User: The target is a DUF1857 domain-containing protein.

Target sequence: MISVSRKLEVNPADGSAGIKLNRQQVWVGLVRKAENAVPYVEAITSCVVVQQQPERLIREVVLHGETLQELILFFPEERVEFVRLSGQAKGLIKNIIEEDPDGTLHLRFTFDMVLEGVEPGSEKEKEFAAGMEAAYLDAVRTTLRRIRDEAVAQA

Starting binder: SNSKKLLIKLINYFVDKIEGEKEEGPEELTPEEKKEADKVIKENIPGLKSVEDFGKFLKDIFKKRR

This is the structural model for those sequences.
């Protein structure tokens, strides 16, 4: 089992990211990413929604050339859960909007994954985990950038 | 295809059952649908062989959410 939890500030205190985003703006961006991940995740080359409801969506993606199915659960303005149903790495991925007591917004990602055919605690498992962590950090940075770009365009 | 439609039906069935939200969820699989569902799962999901394996996989994931 691989388990990772990392977070990024939505609005860095030094103002380097640009305009300030609120919780709802981040939420809308997470929904858009769930509906089409291609602009957000470099390794995803196709993203097709095969069923959609207000609280859940099922999609088929091509990730690193492999076709995968994902179940996505929506918890409005709180989190999006991605249940990866197939492929070598199966499990639960979350994108969570968090707010510190001082009002500082963070976007957290977590994943809890089982690798089929890889021994727990092995070097292979550690390499896979490091690669996934790096890819998800990049995807979260891209998500925040695109949300901010859209917010600027609408201002 | 019919295989993709069946996988979607299974996903919805188990999510509804695990969440406990609907008594009138997706209809129970017929024996023929069960047989085909086992095949679809075995062919498309590494490490799983049956509808029962798939249900357990989803149930275990949802337990870890807590």
């Amino acid at each position: 089992m691989i388990s990772v939890s990392r977070k990024l500030e939505v609005n860095p205190a030094d103002g380097s990211a640009g305009i300030k985003l609120n919780r709802q703006q981040v939420w809308v961006g997470l929904v858009r990413k769930a509906e089409n991940a291609v602009p957000y995740v470099e390794a995803i080359t196709s993203c097709v929604v095969v069923q959609q409801q207000p609280e859940r969506l099922i999609r088929e993606v091509v990730l690193h050339g492999e076709t995968l199915q994902e179940l996505i659960l929506f918890f409005p303005e709180e989190r999006v859960e991605f249940v990866r149903l197939s492929g070598q790495a199966k499990g639960l991925i979350k994108n969570i909007i968090e707010e510190d007591p001082d009002g500082t917004l963070h976007l957290r990602f977590t994943f809890d994954m089982v690798l089929e055919g890889v021994e727990p605690g092995s070097e292979k498992e550690k390499e896979f985990a490091a690669g996934m962590e790096a890819a998800y950090l990049d995807a979260v940075r891209t998500t925040l950038r695109r949300i901010r770009d859209e917010a600027v365009a609408q201002a | 295809s019919n295989s993709k439609k069946l996988l979607i039906k299974l996903i919805n069935y188990f999510v509804d059952k695990i969440e406990g939200e609907k008594e009138e969820g997706p209809e129970e699989l017929t024996p023929e649908e069960k047989k085909e569902a086992d095949k679809v799962i075995k062919e498309n999901i590494p490490g799983l062989k049956s509808v029962e394996d798939f249900g357990k996989f989803l149930k275990d994931i949802f337990k870890k959410r807590r």

Expert: All structures here are computed rather than measured, as is every verdict on whether a mutation strengthens, weakens or preserves binding.

User: Binder Leu7, in the first helix, rests against the target's Gln69. What does L7T do?

Expert: Predicted affinity is lower, and the variant has no reliable bound position. Threonine is probably too short to cover Gln69. The starting design remains the reference.

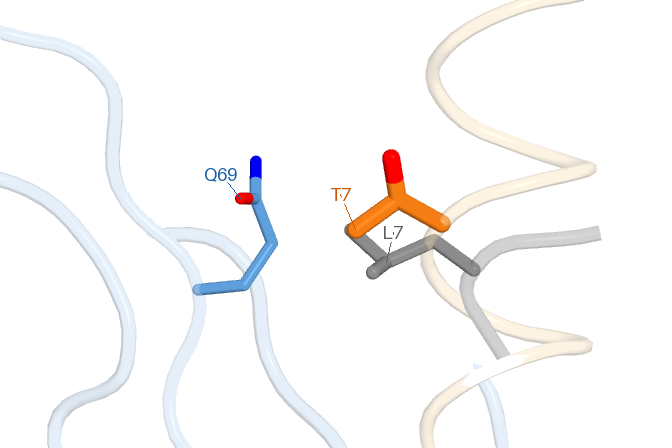
L7T beside target Gln69, with the old side chain gray, the new one orange and target residues blue. Throughout, dashed lines are the polar contacts of just the one model drawn; only those that persist from model to model count as bonds in the text.

User: Binder Lys4 forms a salt bridge with the target's Glu60. What about K4R?

Expert: Predicted affinity is about the same, so the reference keeps lysine. Arginine makes the same bridge, suggesting either positive side chain serves.

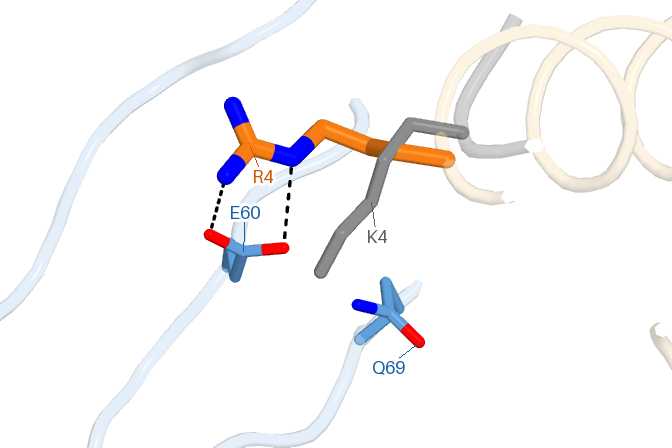
K4R with target Glu60 and Gln69.

User: One variant combines P46S and I61A. Loop residue Pro46 has a backbone hydrogen bond to target Lys90, while Ile61, in the third helix, lies on target Val83, Gly91 and Leu92.

Expert: The pair is predicted to impair binding severely and is dropped. No dependable complex emerges. Serine may loosen the loop and alanine may leave a hydrophobic gap, but their effects cannot be separated.

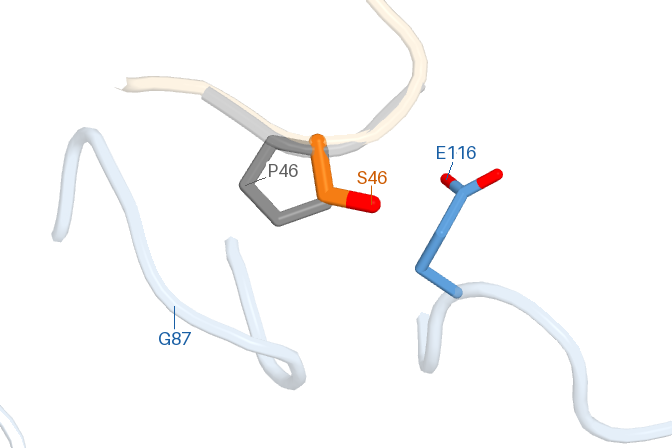
P46S, overlaid on the earlier pose, near target Gly87 and Glu116.

User: Phe54, in the binder's third helix, touches target Leu85. How does F54L fare?

Expert: Predicted binding barely changes, and the reference stands. Leucine makes no consistent target contact, so the ring's contribution seems small.

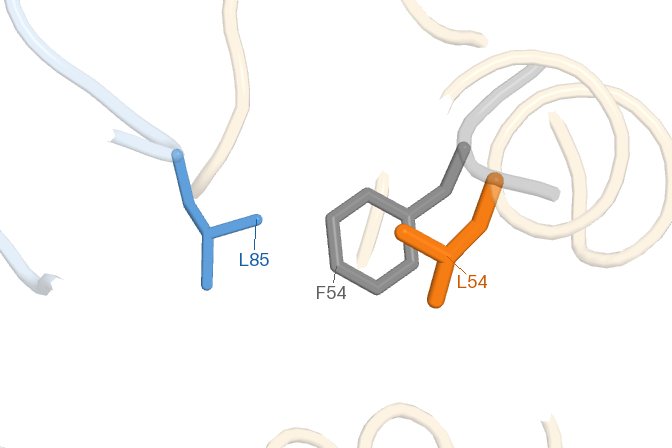
F54L near target Leu85.

User: Binder Asn12 hydrogen-bonds to the target's Gln51 and Arg56. What happens with N12D?

Expert: Predicted affinity is far lower, with no trustworthy pose, so asparagine stays. Aspartate might seem suited to Arg56, but it cannot donate a side-chain hydrogen bond, which this site may require.

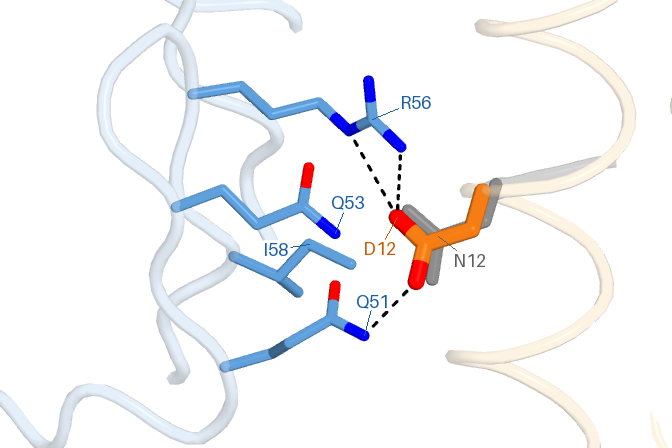
N12D among target Gln51, Gln53, Arg56 and Ile58.

User: What about L7Y with N44Y? Leu7 meets target Gln69, and Asn44, in the second helix, only grazes target Ser86.

Expert: Together they are predicted to improve binding, and this variant becomes the reference. Both tyrosines lie against Gln69, although binder Pro46 loses its bond to target Lys90. Broad rings plausibly cover the glutamine better, but this comparison cannot divide the credit.

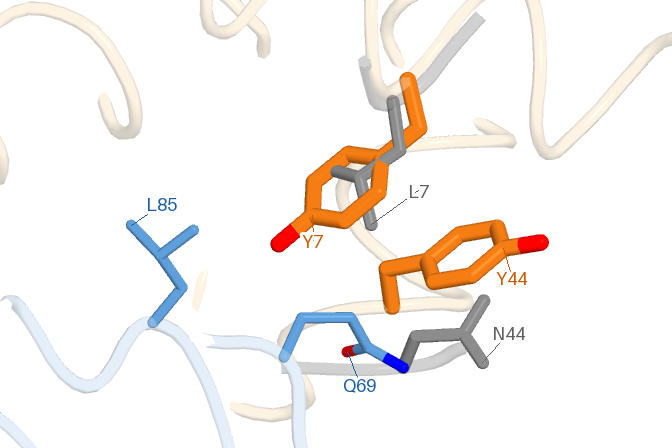
L7Y and N44Y with target Gln69 and Leu85.

User: Phe57, in the third helix, leans on target Leu85 and Lys90. What does F57E do?

Expert: Predicted affinity holds level, and the reference is unchanged. Glutamate finds no lasting partner, and binder Ile11 and Ile45 each lose a contact. Binder Leu58 now reaches Leu85, perhaps compensating.

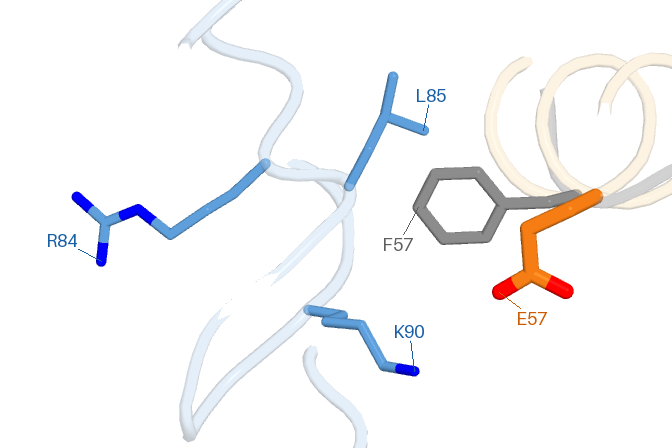
F57E near target Arg84, Leu85 and Lys90.

User: Arg65 ends the binder's third helix, forming a salt bridge with target Glu81 close to the positive target Arg79. And R65F?

Expert: Predicted affinity is higher, making this the new reference. Phe65 settles against target Met1, Gly91, Leu92 and Asp112, with a backbone hydrogen bond to Lys94. Binder Arg66 takes over the Glu81 bridge. Despite some contacts lost nearby, the binder apparently gains an aromatic anchor while keeping its charge pair.

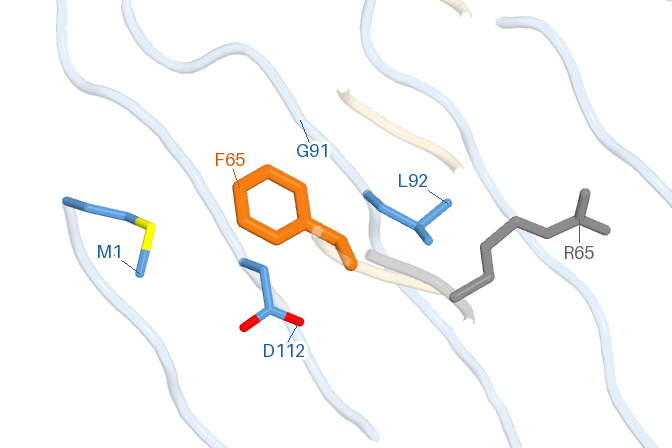
R65F, with the old binder overlaid on the new pose, by target Met1, Gly91, Leu92 and Asp112.

User: Take I11G with F62L. Binder Ile11 sits on target Ile58, Leu71 and Leu85, and Phe62 on target Leu73 and Val83.

Expert: Predicted affinity drops sharply, so neither is kept. The binder has no convincing placement. Both mutations remove hydrophobic bulk, and glycine can destabilize a helix, but either could be responsible.

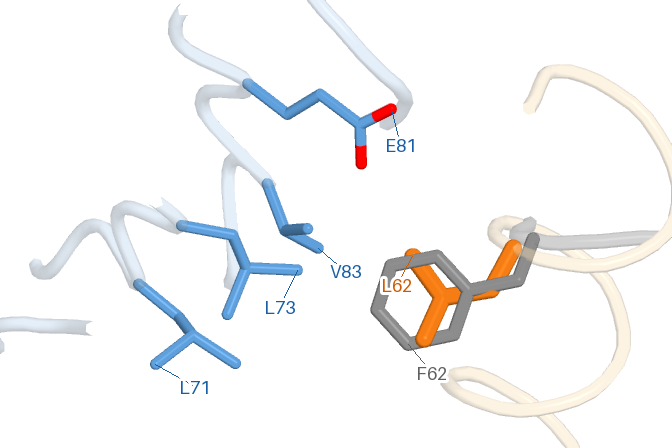
F62L by target Leu71, Leu73, Glu81 and Val83.

User: Besides bridging to target Glu81 near Arg79, the binder's terminal Arg66 has a backbone hydrogen bond to target Lys94. What of R66V?

Expert: It is predicted to impair binding greatly, and arginine stays. Valine holds no stable contact, and binder Phe65 slips off target Gly91. Arginine's interactions seem to outweigh any repulsion from Arg79.

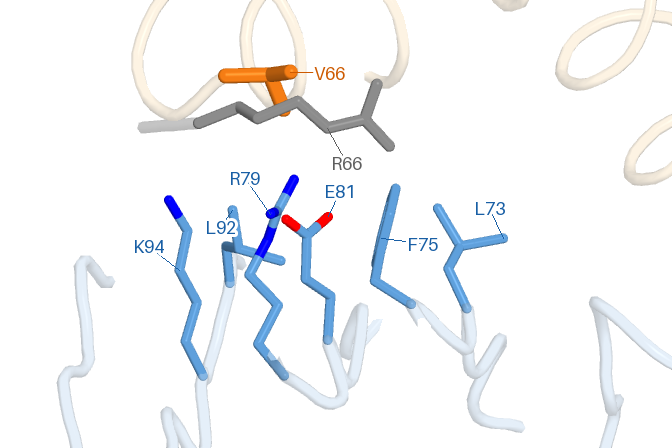
R66V near target Arg79, Glu81 and Lys94.

User: What does I11W do where binder Ile11 meets target Ile58, Leu71 and Leu85?

Expert: Predicted affinity is much lower, and the variant is set aside. Tryptophan keeps those partners and adds target Gln69 and Glu70, so lost contacts do not explain the result. The large ring may crowd a site that fits isoleucine.

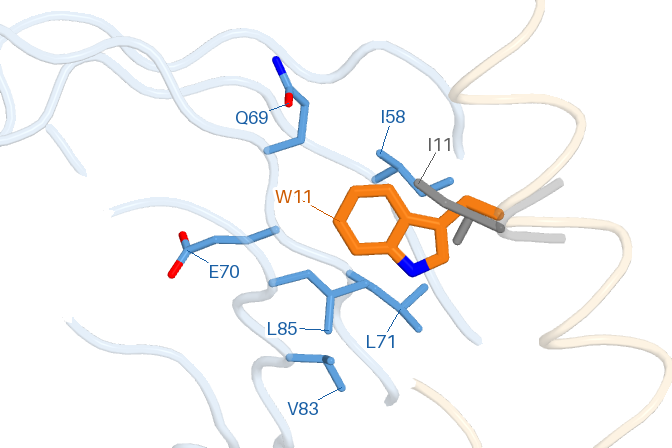
I11W with target Ile58, Gln69, Glu70, Leu71 and Leu85.

User: Consider V15I with F65R. Binder Val15 touches target Arg56 and Leu71; Phe65 contacts target Met1, Gly91, Leu92, Lys94 and Asp112.

Expert: This variant is predicted to impair binding heavily and is discarded. Ile15 keeps valine's partners, whereas Arg65 leaves the phenylalanine's site and takes Glu81 from binder Arg66. That points to position 65, though this pair cannot prove it.

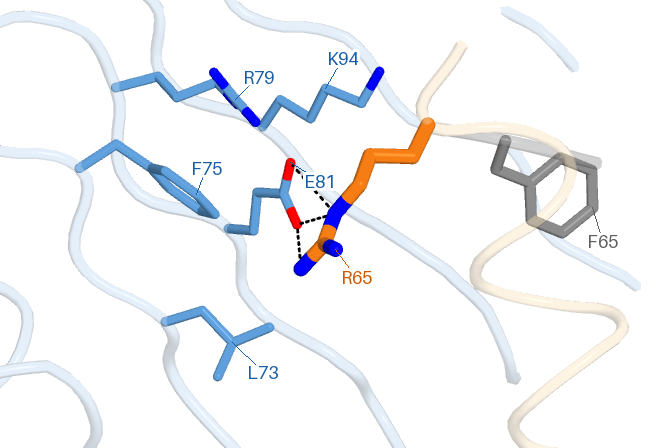
F65R, with the old binder overlaid on the new pose, near target Arg79, Glu81 and Lys94.

User: Binder Phe57 still lies on target Leu85 and Lys90. How about F57Q?

Expert: There is no real change in predicted affinity, so the reference stays. Glutamine hydrogen-bonds to the Leu85 backbone, and binder Phe54 touches that leucine. With glutamate also tolerated, position 57 looks permissive.

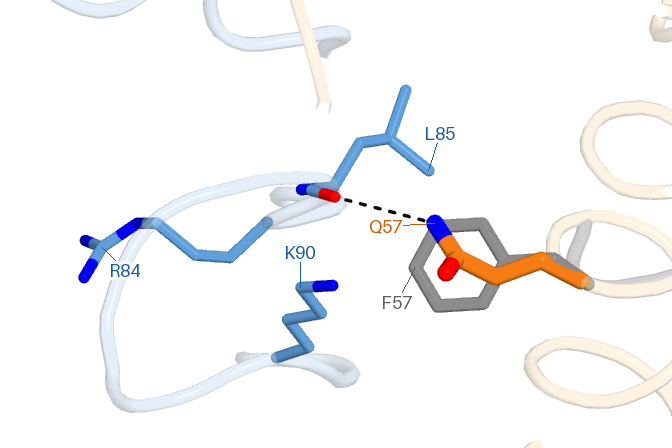
F57Q beside target Arg84, Leu85 and Lys90.

User: Binder Tyr7 covers target Gln69. What does the reversal Y7L do?

Expert: Predicted affinity is lower, and tyrosine is retained. Leucine still reaches Gln69, but binder Phe65 loses target Gly91. Since Tyr44 remains, Tyr7 appears to help in its own right, perhaps through its broader face.

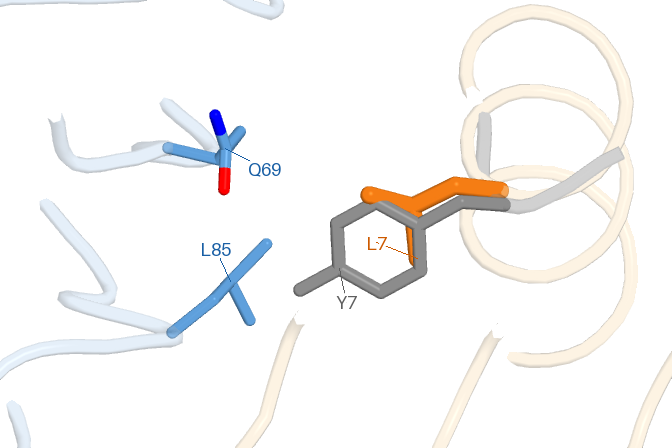
Y7L with target Gln69 and Leu85.

User: And Y7W, at that same contact with Gln69?

Expert: Predicted binding is comparable, and the reference keeps tyrosine. Tryptophan lies against Gln69, hydrogen-bonds to it and reaches target Leu85. Either large aromatic seems adequate.

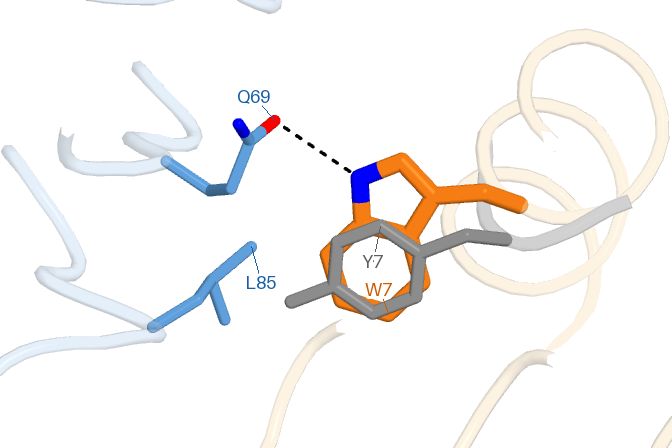
Y7W with target Gln69 and Leu85.

User: What about N12G with F65D? Asn12 bonds to target Gln51 and Arg56, and Phe65 occupies the site around target Met1, Leu92 and Asp112.

Expert: Predicted affinity falls steeply, no credible pose is found, and both are rejected. Glycine removes the side-chain hydrogen bonds, while aspartate could repel Asp112. Their shares of the loss are unknown.

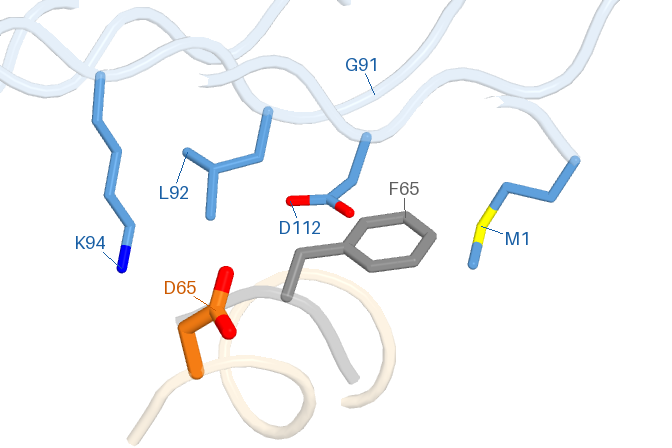
F65D among target Met1, Gly91, Leu92, Lys94 and Asp112.

User: Ile45, in a binder loop, now only brushes target Leu85 and Lys90. What does I45L do?

Expert: It is predicted to improve binding and becomes the reference. Leu45 nestles against target Gln69 and Leu85, and binder Tyr7 gains a hydrogen bond to Gln69. Binder Ile11, Tyr44 and Ile61 give up contacts with target Leu85, Gln69 and Val83, respectively. Leucine branches farther from the backbone, which probably fits this spot better.

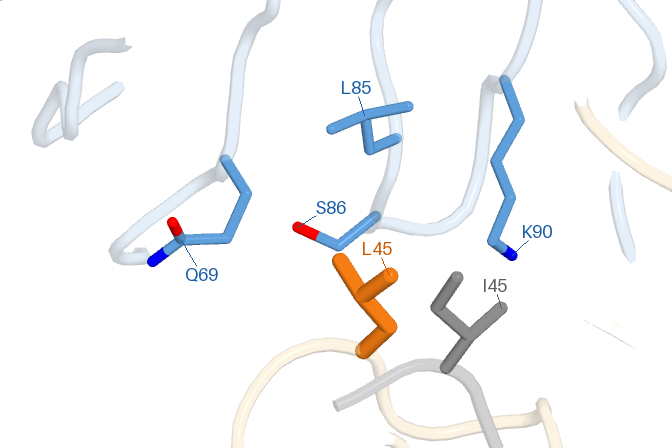
I45L with target Gln69, Leu85, Ser86 and Lys90.

User: Binder Phe65 now contacts target Met1, Leu92, Lys94 and Asp112. What does F65R do alone?

Expert: Predicted affinity is far lower, so phenylalanine stays. Arg65 again takes the Glu81 bridge from binder Arg66, and new contacts from binder Ile61 and Lys64 evidently do not compensate. This supports an aromatic at 65 with the charge at 66.

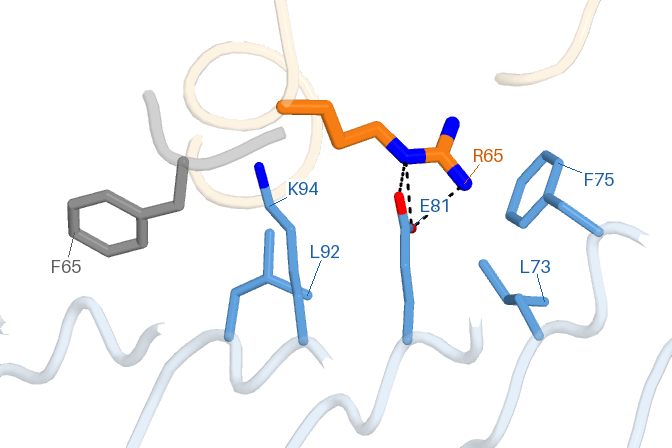
F65R, with the old binder overlaid on the new pose, near target Glu81, Leu92 and Lys94.

User: Which design is best overall?

Expert: The one carrying L7Y, N44Y, I45L and R65F. Its predicted affinity is far higher than the starting design's, and its interface is modelled with confidence.

Final binder: SNSKKLYIKLINYFVDKIEGEKEEGPEELTPEEKKEADKVIKEYLPGLKSVEDFGKFLKDIFKKFR

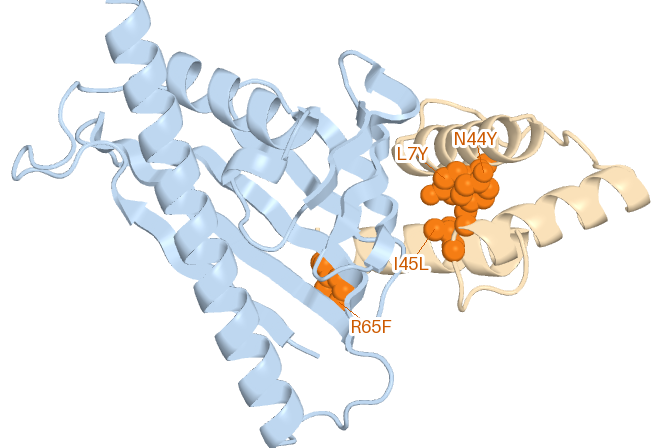
The final complex, with the target pale blue, the binder pale orange and the mutated side chains as orange spheres.

User: What does this target want from a binder?

Expert: The predictions favor hydrophobic side chains fitted to the target's strands, alongside specific polar pairs. In the binder's first helix, that means a positive residue at 4 for target Glu60, tyrosine or tryptophan at 7 over Gln69, isoleucine at 11 on Ile58 and Leu71, and asparagine at 12 for Gln51 and Arg56. Binder Asp16 also pairs with Arg56, though it is untested.

Further along, they favor leucine at 45 against target Gln69 and Leu85, phenylalanine at 65 by Met1 and Leu92, and arginine at 66 for Glu81. Binder Ile61 and Phe62 seem worth keeping, although each is changed only alongside another mutation. Positions 54 and 57 tolerate the substitutions tried.

The predictions argue against smaller residues at 7, tryptophan at 11, aspartate at 12, arginine at 65 and valine at 66.